Designing a nanobody against a DUF5615 protein

The target is a DUF5615 domain-containing protein from Rhizobium rhizogenes.

Target sequence: MKLLVDECLSPQLAQRARDAGFGESSHVTWMNKAGWKDWELKGFILEGDWTFVTINSVDFRGPRSNPGSSGEYAGVDLHAGLICFNAPDGIRRDAQLEMLDAAIQIIEEHGGEIINMLIEVTLEDDGIEAQIFSLPPQELD

Starting nanobody, numbered sequentially along the chain: QVQLVETGGGLVQPGGSLRLSCTASGFNFDIWNMTWYRQAPGKQRELVAVIRARSQSANYTDSVRGRFTISRDNTKNMVYLQMNSLKPEDTAVYYCNVGGLDSWGQGTQVTVSS

Here is the predicted structure of the unmutated complex.
């Protein structure tokens, strides 16, 4: 599994993912994809089997209340996982690293891969909450 | 591996008190919000209280506000639930949880009965 970190997040997240055992992890700017539009980046993500990490969550997963109803992952039947950070604007690098550590905790508990899964990581005040869902959503229970 | 061990449940009369404890391990306790849930027989698991990681501010479901107090000790990786003025409606298995992760302990039974 390899993480691709979106342009608006710190490149240190890619190094943190490498240090955590995801050695092929990278950052959009390290792949010469800086400034790419979301639909172009989605093509690169899906072709490369990247697990994508973004704070622009609505652009990729759509509204949080109805993930996959819109955004770039709408209609995507197979992907290597999407990690969405939900936090106030301008979050500091230290908070980004803590949110990534939380996502990695979920990945490890899920068996080391998150195929067709969405991880929501939320910074609420100074604490983290995180949840994992199917993407596309499944109608269960 | 996340491990959660709930203790402190028991049988108590209406109006009584209990203090629940949760011992947590296998994750960085200091960064996660912690939650108490409860599940009565035949019902869905419901939120009881949330305590935030560093500020330790707390939120409660309406049915327990003013009667229950959540607290945490980050040096011991423990979460507590002080339950006062207990009612028969508080009868349930109580679970602690880490920021919404799908990792659960065995829970601790609280029974409020005359």
């Amino acid at each position: 599994m390899k993480l691709l970190v979106d342009e608006c997040l710190s490149p240190q997240l890619a190094q943190r993912a490498r240090d955590a055992g995801f050695g092929e992890s990278s950052h959009v700017t390290w792949m010469n994809k800086a400034g790419w539009k979301d639909w172009e980046l989605k093509g690169f993500i899906l072709e490369g089997d990247w697990t994508f990490v973004t704070i622009n969550s609505v652009d990729f997963r759509g509204p949080r209340s109805n993930p996959g109803s819109s955004g770039e992952y709408a209609g995507v039947d197979l992907h290597a996982g999407l990690i969405c950070f939900n936090a106030p604007d301008g979050i500091r690098r230290d908070a980004q690293l803590e949110m990534l550590d939380a996502a990695i905790q979920i990945i490890e508990e899920h068996g080391g891969e998150i195929i067709n899964m969405l991880i929501e990581v939320t910074l609420e005040d100074d604490g983290i909450e995180a949840q994992i869902f199917s993407l596309p959503p499944q109608e269960l229970d | 591996q996340v491990q959660l061990v709930e203790t402190g449940g028991g049988l108590v009369q209406p109006g009584g008190s209990l203090r629940l404890s949760c011992t947590a391990s296998g994750f960085n306790f200091d960064i996660w919000n912690m939650t108490w849930y409860r599940q009565a027989p035949g019902k869905q698991r419901e939120l009881v209280a949330v305590i935030r990681a560093r500020s330790q501010s707390a939120n409660y479901t309406d049915s327990v506000r003013g009667r229950f107090t959540i607290s945490r000790d980050n040096t011991k990786n423990m979460v507590y639930l002080q339950m006062n003025s207990l009612k028969p409606e508080d009868t349930a298995v109580y679970y602690c949880n880490v920021g919404g992760l799908d990792s659960w302990g065995q829970g601790t039974q609280v029974t409020v009965s005359s």

All structures and binding outcomes here are predicted by a model, and none is measured in an experiment.

Round 1 mutates binder Leu101 to Asn, in CDR3. Against the starting design, predicted binding is about equal, so the start remains the running best. Leucine rests against target Ile106, whereas residue 101 as asparagine makes a backbone hydrogen bond with target Ala130. Binder Phe27 and Trp32 also pick up contacts with target Gln105. The gains may simply offset the lost hydrophobic contact.

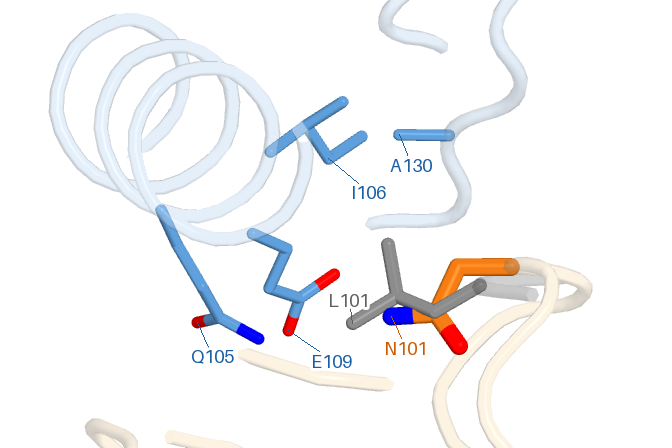
Leu101 to Asn near target Gln105, Ile106, Glu109 and Ala130, with the old side chain gray, the new one orange and target residues blue. The close-ups each come from a single predicted structure, whose polar contacts are dashed; the text counts only contacts that most of the models share.

Round 2 mutates Asn33 to Arg, in CDR1. This makes predicted binding much weaker, and it is dropped. Asn33 lies against target Gly127 and Glu129, hydrogen bonds to Glu129, and pairs its backbone with that of Ile128. With arginine, the model cannot place the binder reliably. A positive charge might seem to suit Glu129, but the long side chain probably does not fit so close to the target strand.

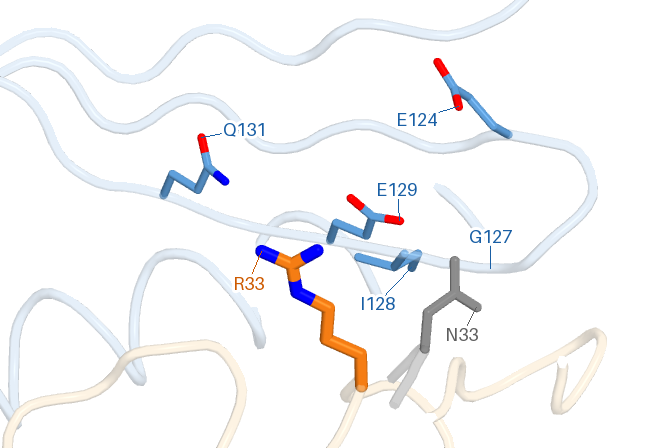
Asn33 to Arg, with target Glu124, Gly127, Ile128, Glu129 and Gln131.

Round 3 mutates Arg54 to Tyr, in CDR2. With tyrosine installed, the nanobody is expected to be an inferior binder, so arginine stays. Arg54 forms a salt bridge with target Glu98 and touches Asp126, while the variant has no dependable pose. A neutral ring is presumably a poor partner for two acidic residues.

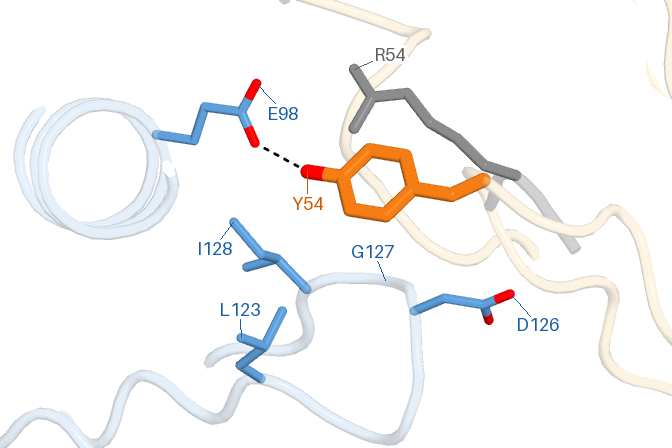
Arg54 to Tyr, with target Glu98, Leu123, Asp126, Gly127 and Ile128.

Round 4 mutates Gly100 to Ser, in CDR3. Predicted affinity falls sharply, and glycine stays. Gly100 only grazes target Ala130, yet the variant's placement is uncertain. The contacts do not explain this, though the loop may need a backbone shape that glycine adopts most easily.

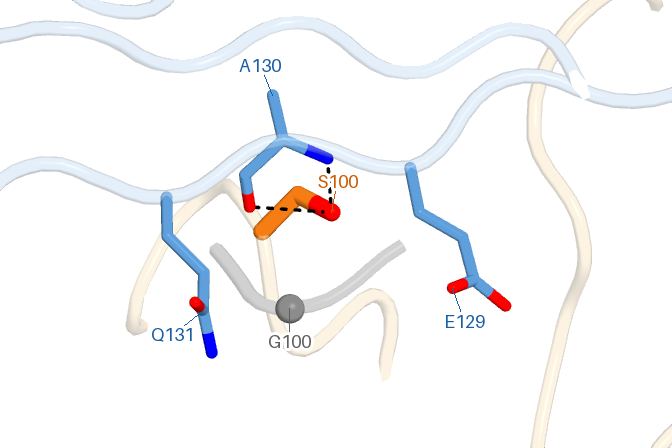
Gly100 to Ser, with target Glu129, Ala130 and Gln131.

Round 5 mutates Ala53 to Tyr, in CDR2. The modelled variant seems to bind far less strongly than the running best and is set aside. Ala53 just brushes target Asp126 and Gly127, and tyrosine leaves no convincing complex. Light contact need not mean room for a large ring.

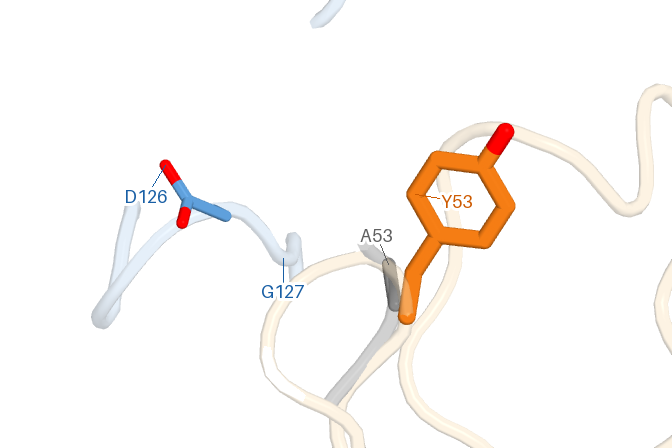
Ala53 to Tyr, with target Asp126 and Gly127.

Round 6 mutates Asn33 to Ser and Arg52 to His, in CDR1 and CDR2. The predicted complex is much looser than the running best, and neither mutation is kept. Asn33 hydrogen bonds to target Glu129 and Arg52 forms a salt bridge with target Glu124. Shorter side chains could forfeit both, but the pose is unresolved and the two effects cannot be separated.

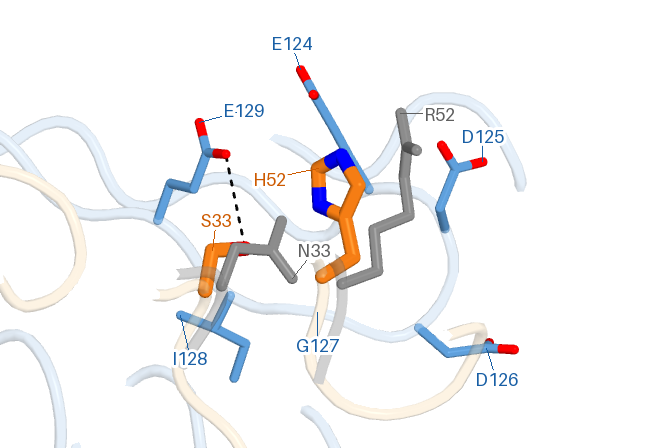
Asn33 to Ser and Arg52 to His, with target residues Glu124 through Glu129.

Round 7 mutates Arg54 to Lys. Its predicted binding is judged far better, and it becomes the running best. Lysine retains the salt bridge with target Glu98 and the contact with Asp126, and its backbone now hydrogen bonds to Asp126. Elsewhere, the backbones of binder Gln1 and Gly26 bond to target Glu109 and Gln105, and binder Phe27 meets Gln105. Taken with round 3, this suggests that the site favors a positive charge, and that the slimmer lysine lets the whole binder settle more closely.

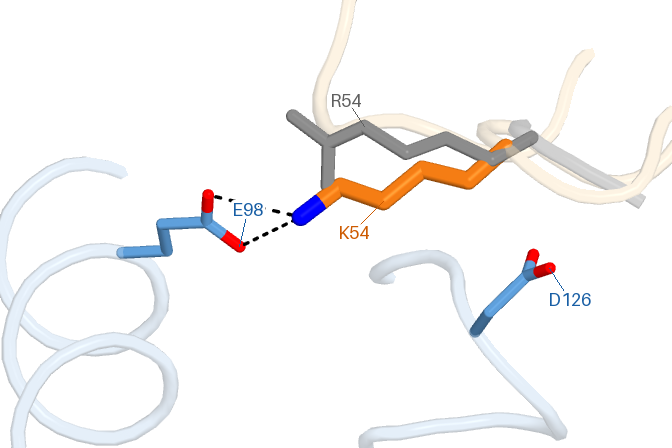
Arg54 to Lys, with target Glu98 and Asp126.

Round 8 mutates Asn33 to Gln and, in CDR2, Ser55 to Lys. The pair greatly weakens predicted binding and is discarded. In the running best, Asn33 also reaches the backbone of target Glu124, and Ser55 hydrogen bonds to target Asp126 through both backbone and side chain. The variant has no trustworthy pose. Either longer side chain could upset these short-range bonds.

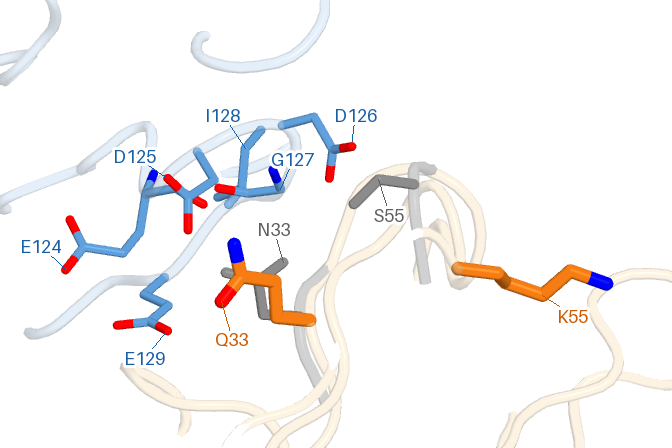
Asn33 to Gln and Ser55 to Lys, overlaid on the earlier design's pose, with target residues Glu124 through Glu129.

Round 9 mutates Arg52 to Leu and, in CDR3, Gly99 to Asn. With both installed, the model expects a far poorer binder, so neither is kept. Arg52 by now forms its salt bridge with target Asp125, and Gly99 pairs its backbone with target Ala130. Leucine removes a charge and asparagine adds bulk beside the strand, but with no clear pose neither can be singled out.

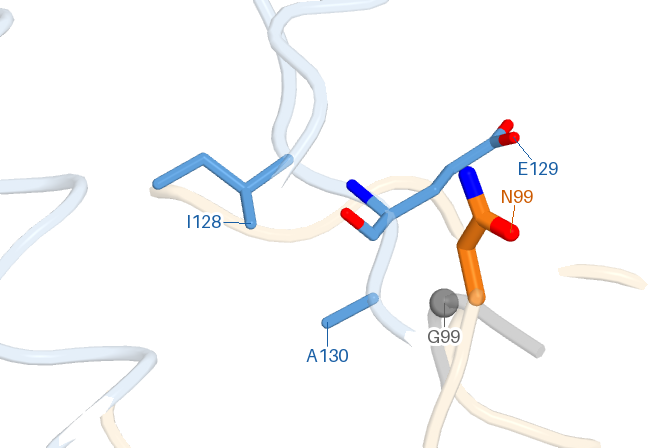
Gly99 to Asn, overlaid on the earlier design's pose, with target Ile128, Glu129 and Ala130.

Round 10 mutates Ser55 to Ala. Predicted affinity drops steeply, and serine stays. The mutation removes only the hydroxyl that bonds to target Asp126, yet the model can no longer settle on a complex. That bond likely helps anchor CDR2 to the target's acidic loop.

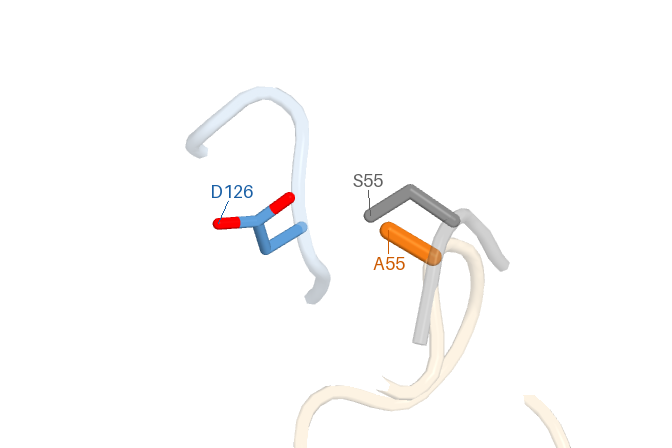
Ser55 to Ala, with target Asp126.

Round 11 mutates Trp32 to Tyr, in CDR1, and Gly99 to Arg. The variant appears in the model to bind much less strongly and is not carried forward. Trp32 spans target Ala102 on the helix and Ile128, Glu129 and Ala130 on the strand, where Gly99 also makes its backbone bond. The new pose is uncertain. A smaller ring could underfill this space, or arginine could crowd the strand.

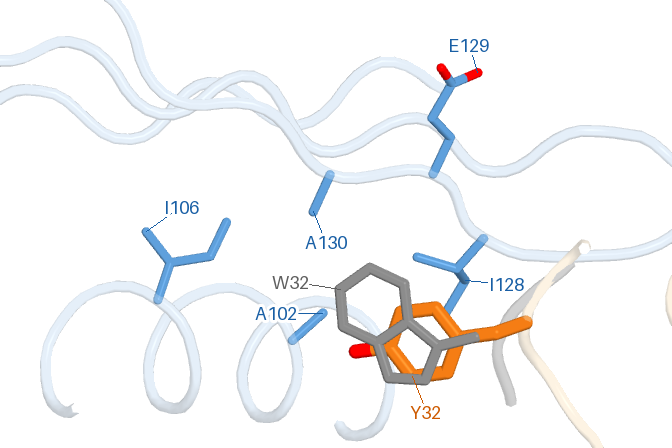
Trp32 to Tyr, with target Ala102, Ile106, Ile128, Glu129 and Ala130.

Round 12 mutates Phe27 to Gln, in CDR1, and Asp102 to Asn, in CDR3. The prediction is a tighter complex, and this becomes the running best. Residue 27 trades packing against target Gln105 for a backbone hydrogen bond to it. Binder Gly26 loses its bond to Gln105, but Asn28 and Trp32 each gain one, and Ile31 now touches target Ala102. Binder residue 102 has no lasting target contact in either form, although removing its negative charge could help near so acidic a surface. Neither mutation can be credited alone.

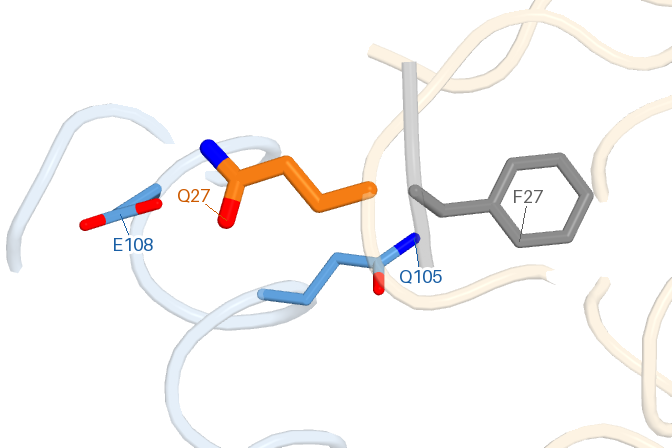
Phe27 to Gln, with target Gln105 and Glu108.

Round 13 mutates Arg52 to Thr. Compared with the running best, its predicted binding is better, and it takes over. The salt bridge with target Asp125 goes, but threonine still lies against that residue and adds a hydrogen bond to Asp126. A short polar side chain apparently suits this loop better than a long charged one. The histidine and leucine variants say little here, since each carried a second mutation.

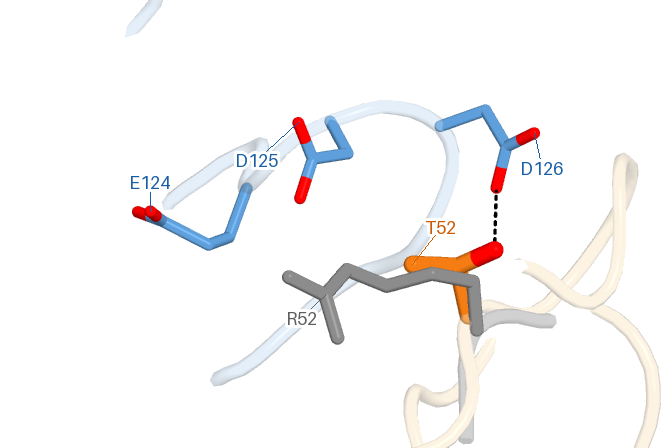
Arg52 to Thr, with target Glu124, Asp125 and Asp126.

Round 14 mutates Asn28 to Pro, in CDR1, and Gly99 to Ala. Together they make predicted binding much weaker, and both are dropped. Proline gives up the hydrogen bond to target Gln105 and only skims it and Asp101. Ala99 keeps the backbone bond to target Ala130 and adds contact with Glu129. Binder Trp32 and Leu101 gain contacts with target Ile106 and Ala130, respectively, while binder Ala53 loses its backbone bond to Asp126. The lost bonds may outweigh the gains, but either mutation could be responsible.

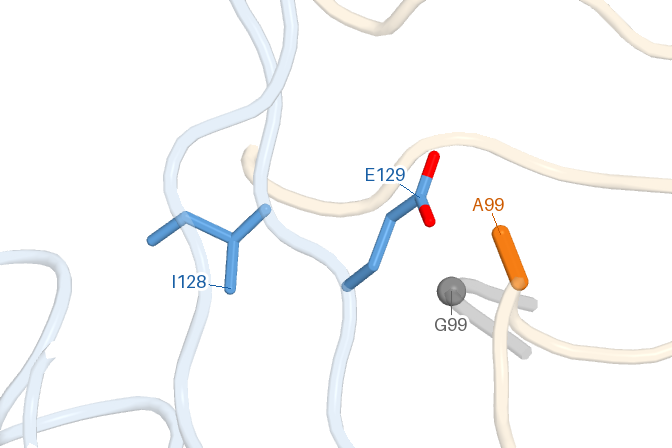
Gly99 to Ala, with target Ile128 and Glu129.

Round 15 mutates Asn28 to Ile. With isoleucine in place, the binder is predicted to be inferior, so asparagine stays. Isoleucine leans on target Asp101 instead of bonding to Gln105, and binder Trp32 also loses its bond and packing with Gln105. As with proline, a nonpolar side chain seems ill suited to this polar stretch of helix.

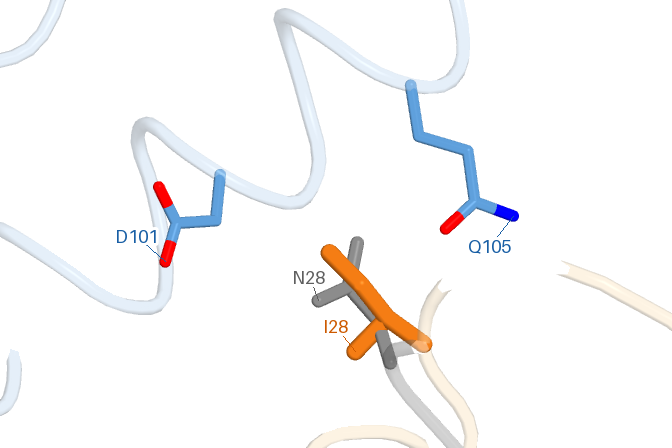
Asn28 to Ile, with target Asp101 and Gln105.

Round 16 mutates Trp32 to Phe and Lys54 back to Arg. Computed affinity goes down by a large margin, and the running best stands. No reliable pose emerges. Phenylalanine lacks the ring NH that tryptophan offers target Gln105, and arginine was already the weaker choice beside target Glu98 and Asp126 in round 7. Both may contribute.

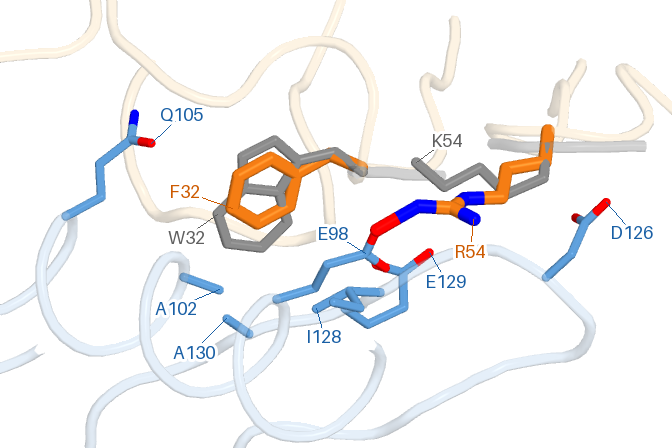
Trp32 to Phe and Lys54 to Arg, with target Glu98, Ala102, Gln105, Asp126, Ile128, Glu129 and Ala130.

Round 17 mutates Gly99 to Asn on its own. The variant seems, by prediction, to bind far less strongly and is rejected. Glycine's backbone bond to target Ala130 gives way to an undetermined pose. This mutation could therefore account for round 9 by itself. Every variant with a side chain at 99 has fared poorly, which suggests little room against the strand.

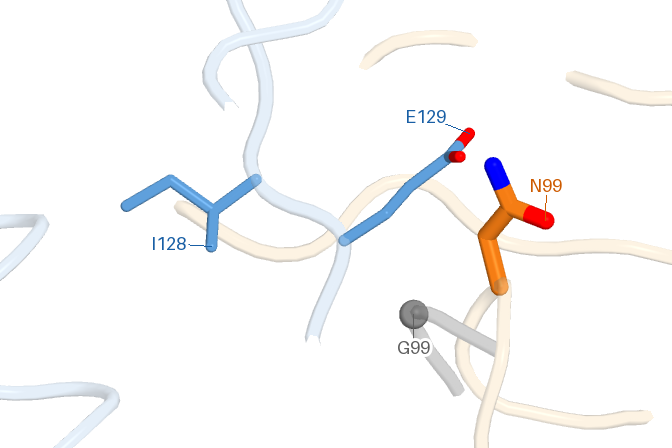
Gly99 to Asn, overlaid on the earlier design's pose, with target Ile128 and Glu129.

Round 18 mutates Ile31 to Val, in CDR1. The complex is predicted to be much looser, and isoleucine stays. Valine preserves the contacts with target Glu98 and Ile128, including the backbone bond, but no longer reaches Ala102. Binder Trp32 also loses its hold on target Gln105. One extra carbon apparently helps seat CDR1 against the helix.

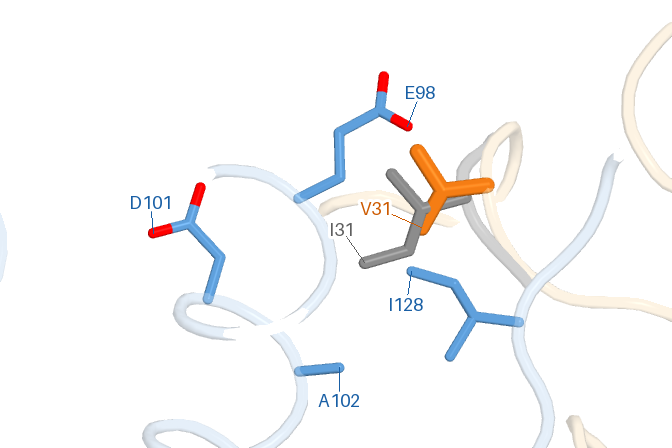
Ile31 to Val, with target Glu98, Asp101, Ala102 and Ile128.

The best design overall comes from round 13 and carries Phe27 to Gln, Arg52 to Thr, Arg54 to Lys and Asp102 to Asn. It is predicted to bind far better than the start, with a confidently modelled interface.

Final sequence: QVQLVETGGGLVQPGGSLRLSCTASGQNFDIWNMTWYRQAPGKQRELVAVITAKSQSANYTDSVRGRFTISRDNTKNMVYLQMNSLKPEDTAVYYCNVGGLNSWGQGTQVTVSS

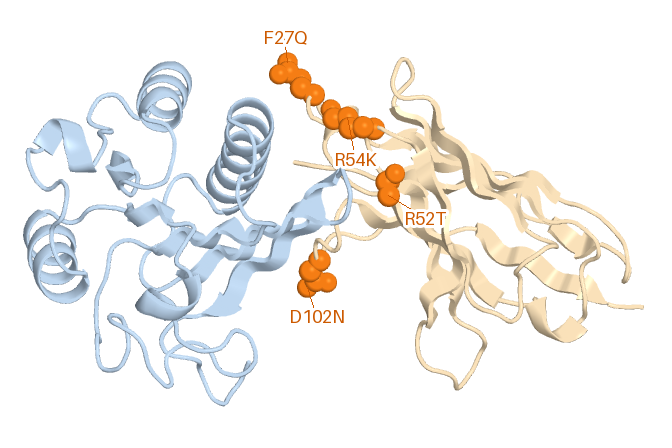
The whole final complex, with the target pale blue, the binder pale orange and the side chains that differ from the start as orange spheres.

The predictions favor a binder that pairs its backbone with target Ile128 and Ala130, using positions 31, 33 and 99. Along this strand they favor asparagine at 33 and glycines at 99 and 100. Between strand and helix they favor isoleucine at 31 and tryptophan at 32, although Trp32 is only ever replaced alongside another mutation. Target Gln105 is best met by hydrogen bonding partners such as binder Asn28 and Trp32, while position 101 accepts either leucine or asparagine.

At the acidic loop around target Asp126, the predictions favor small hydroxyl side chains at 52 and 55, alanine at 53, and lysine at 54 to reach target Glu98. They disfavor aromatic rings at 53 and 54, nonpolar residues at 28, trimming Ile31 or Ser55, and added bulk against the strand. Although the surface is acidic, positive charge appears to help only where the side chain fits.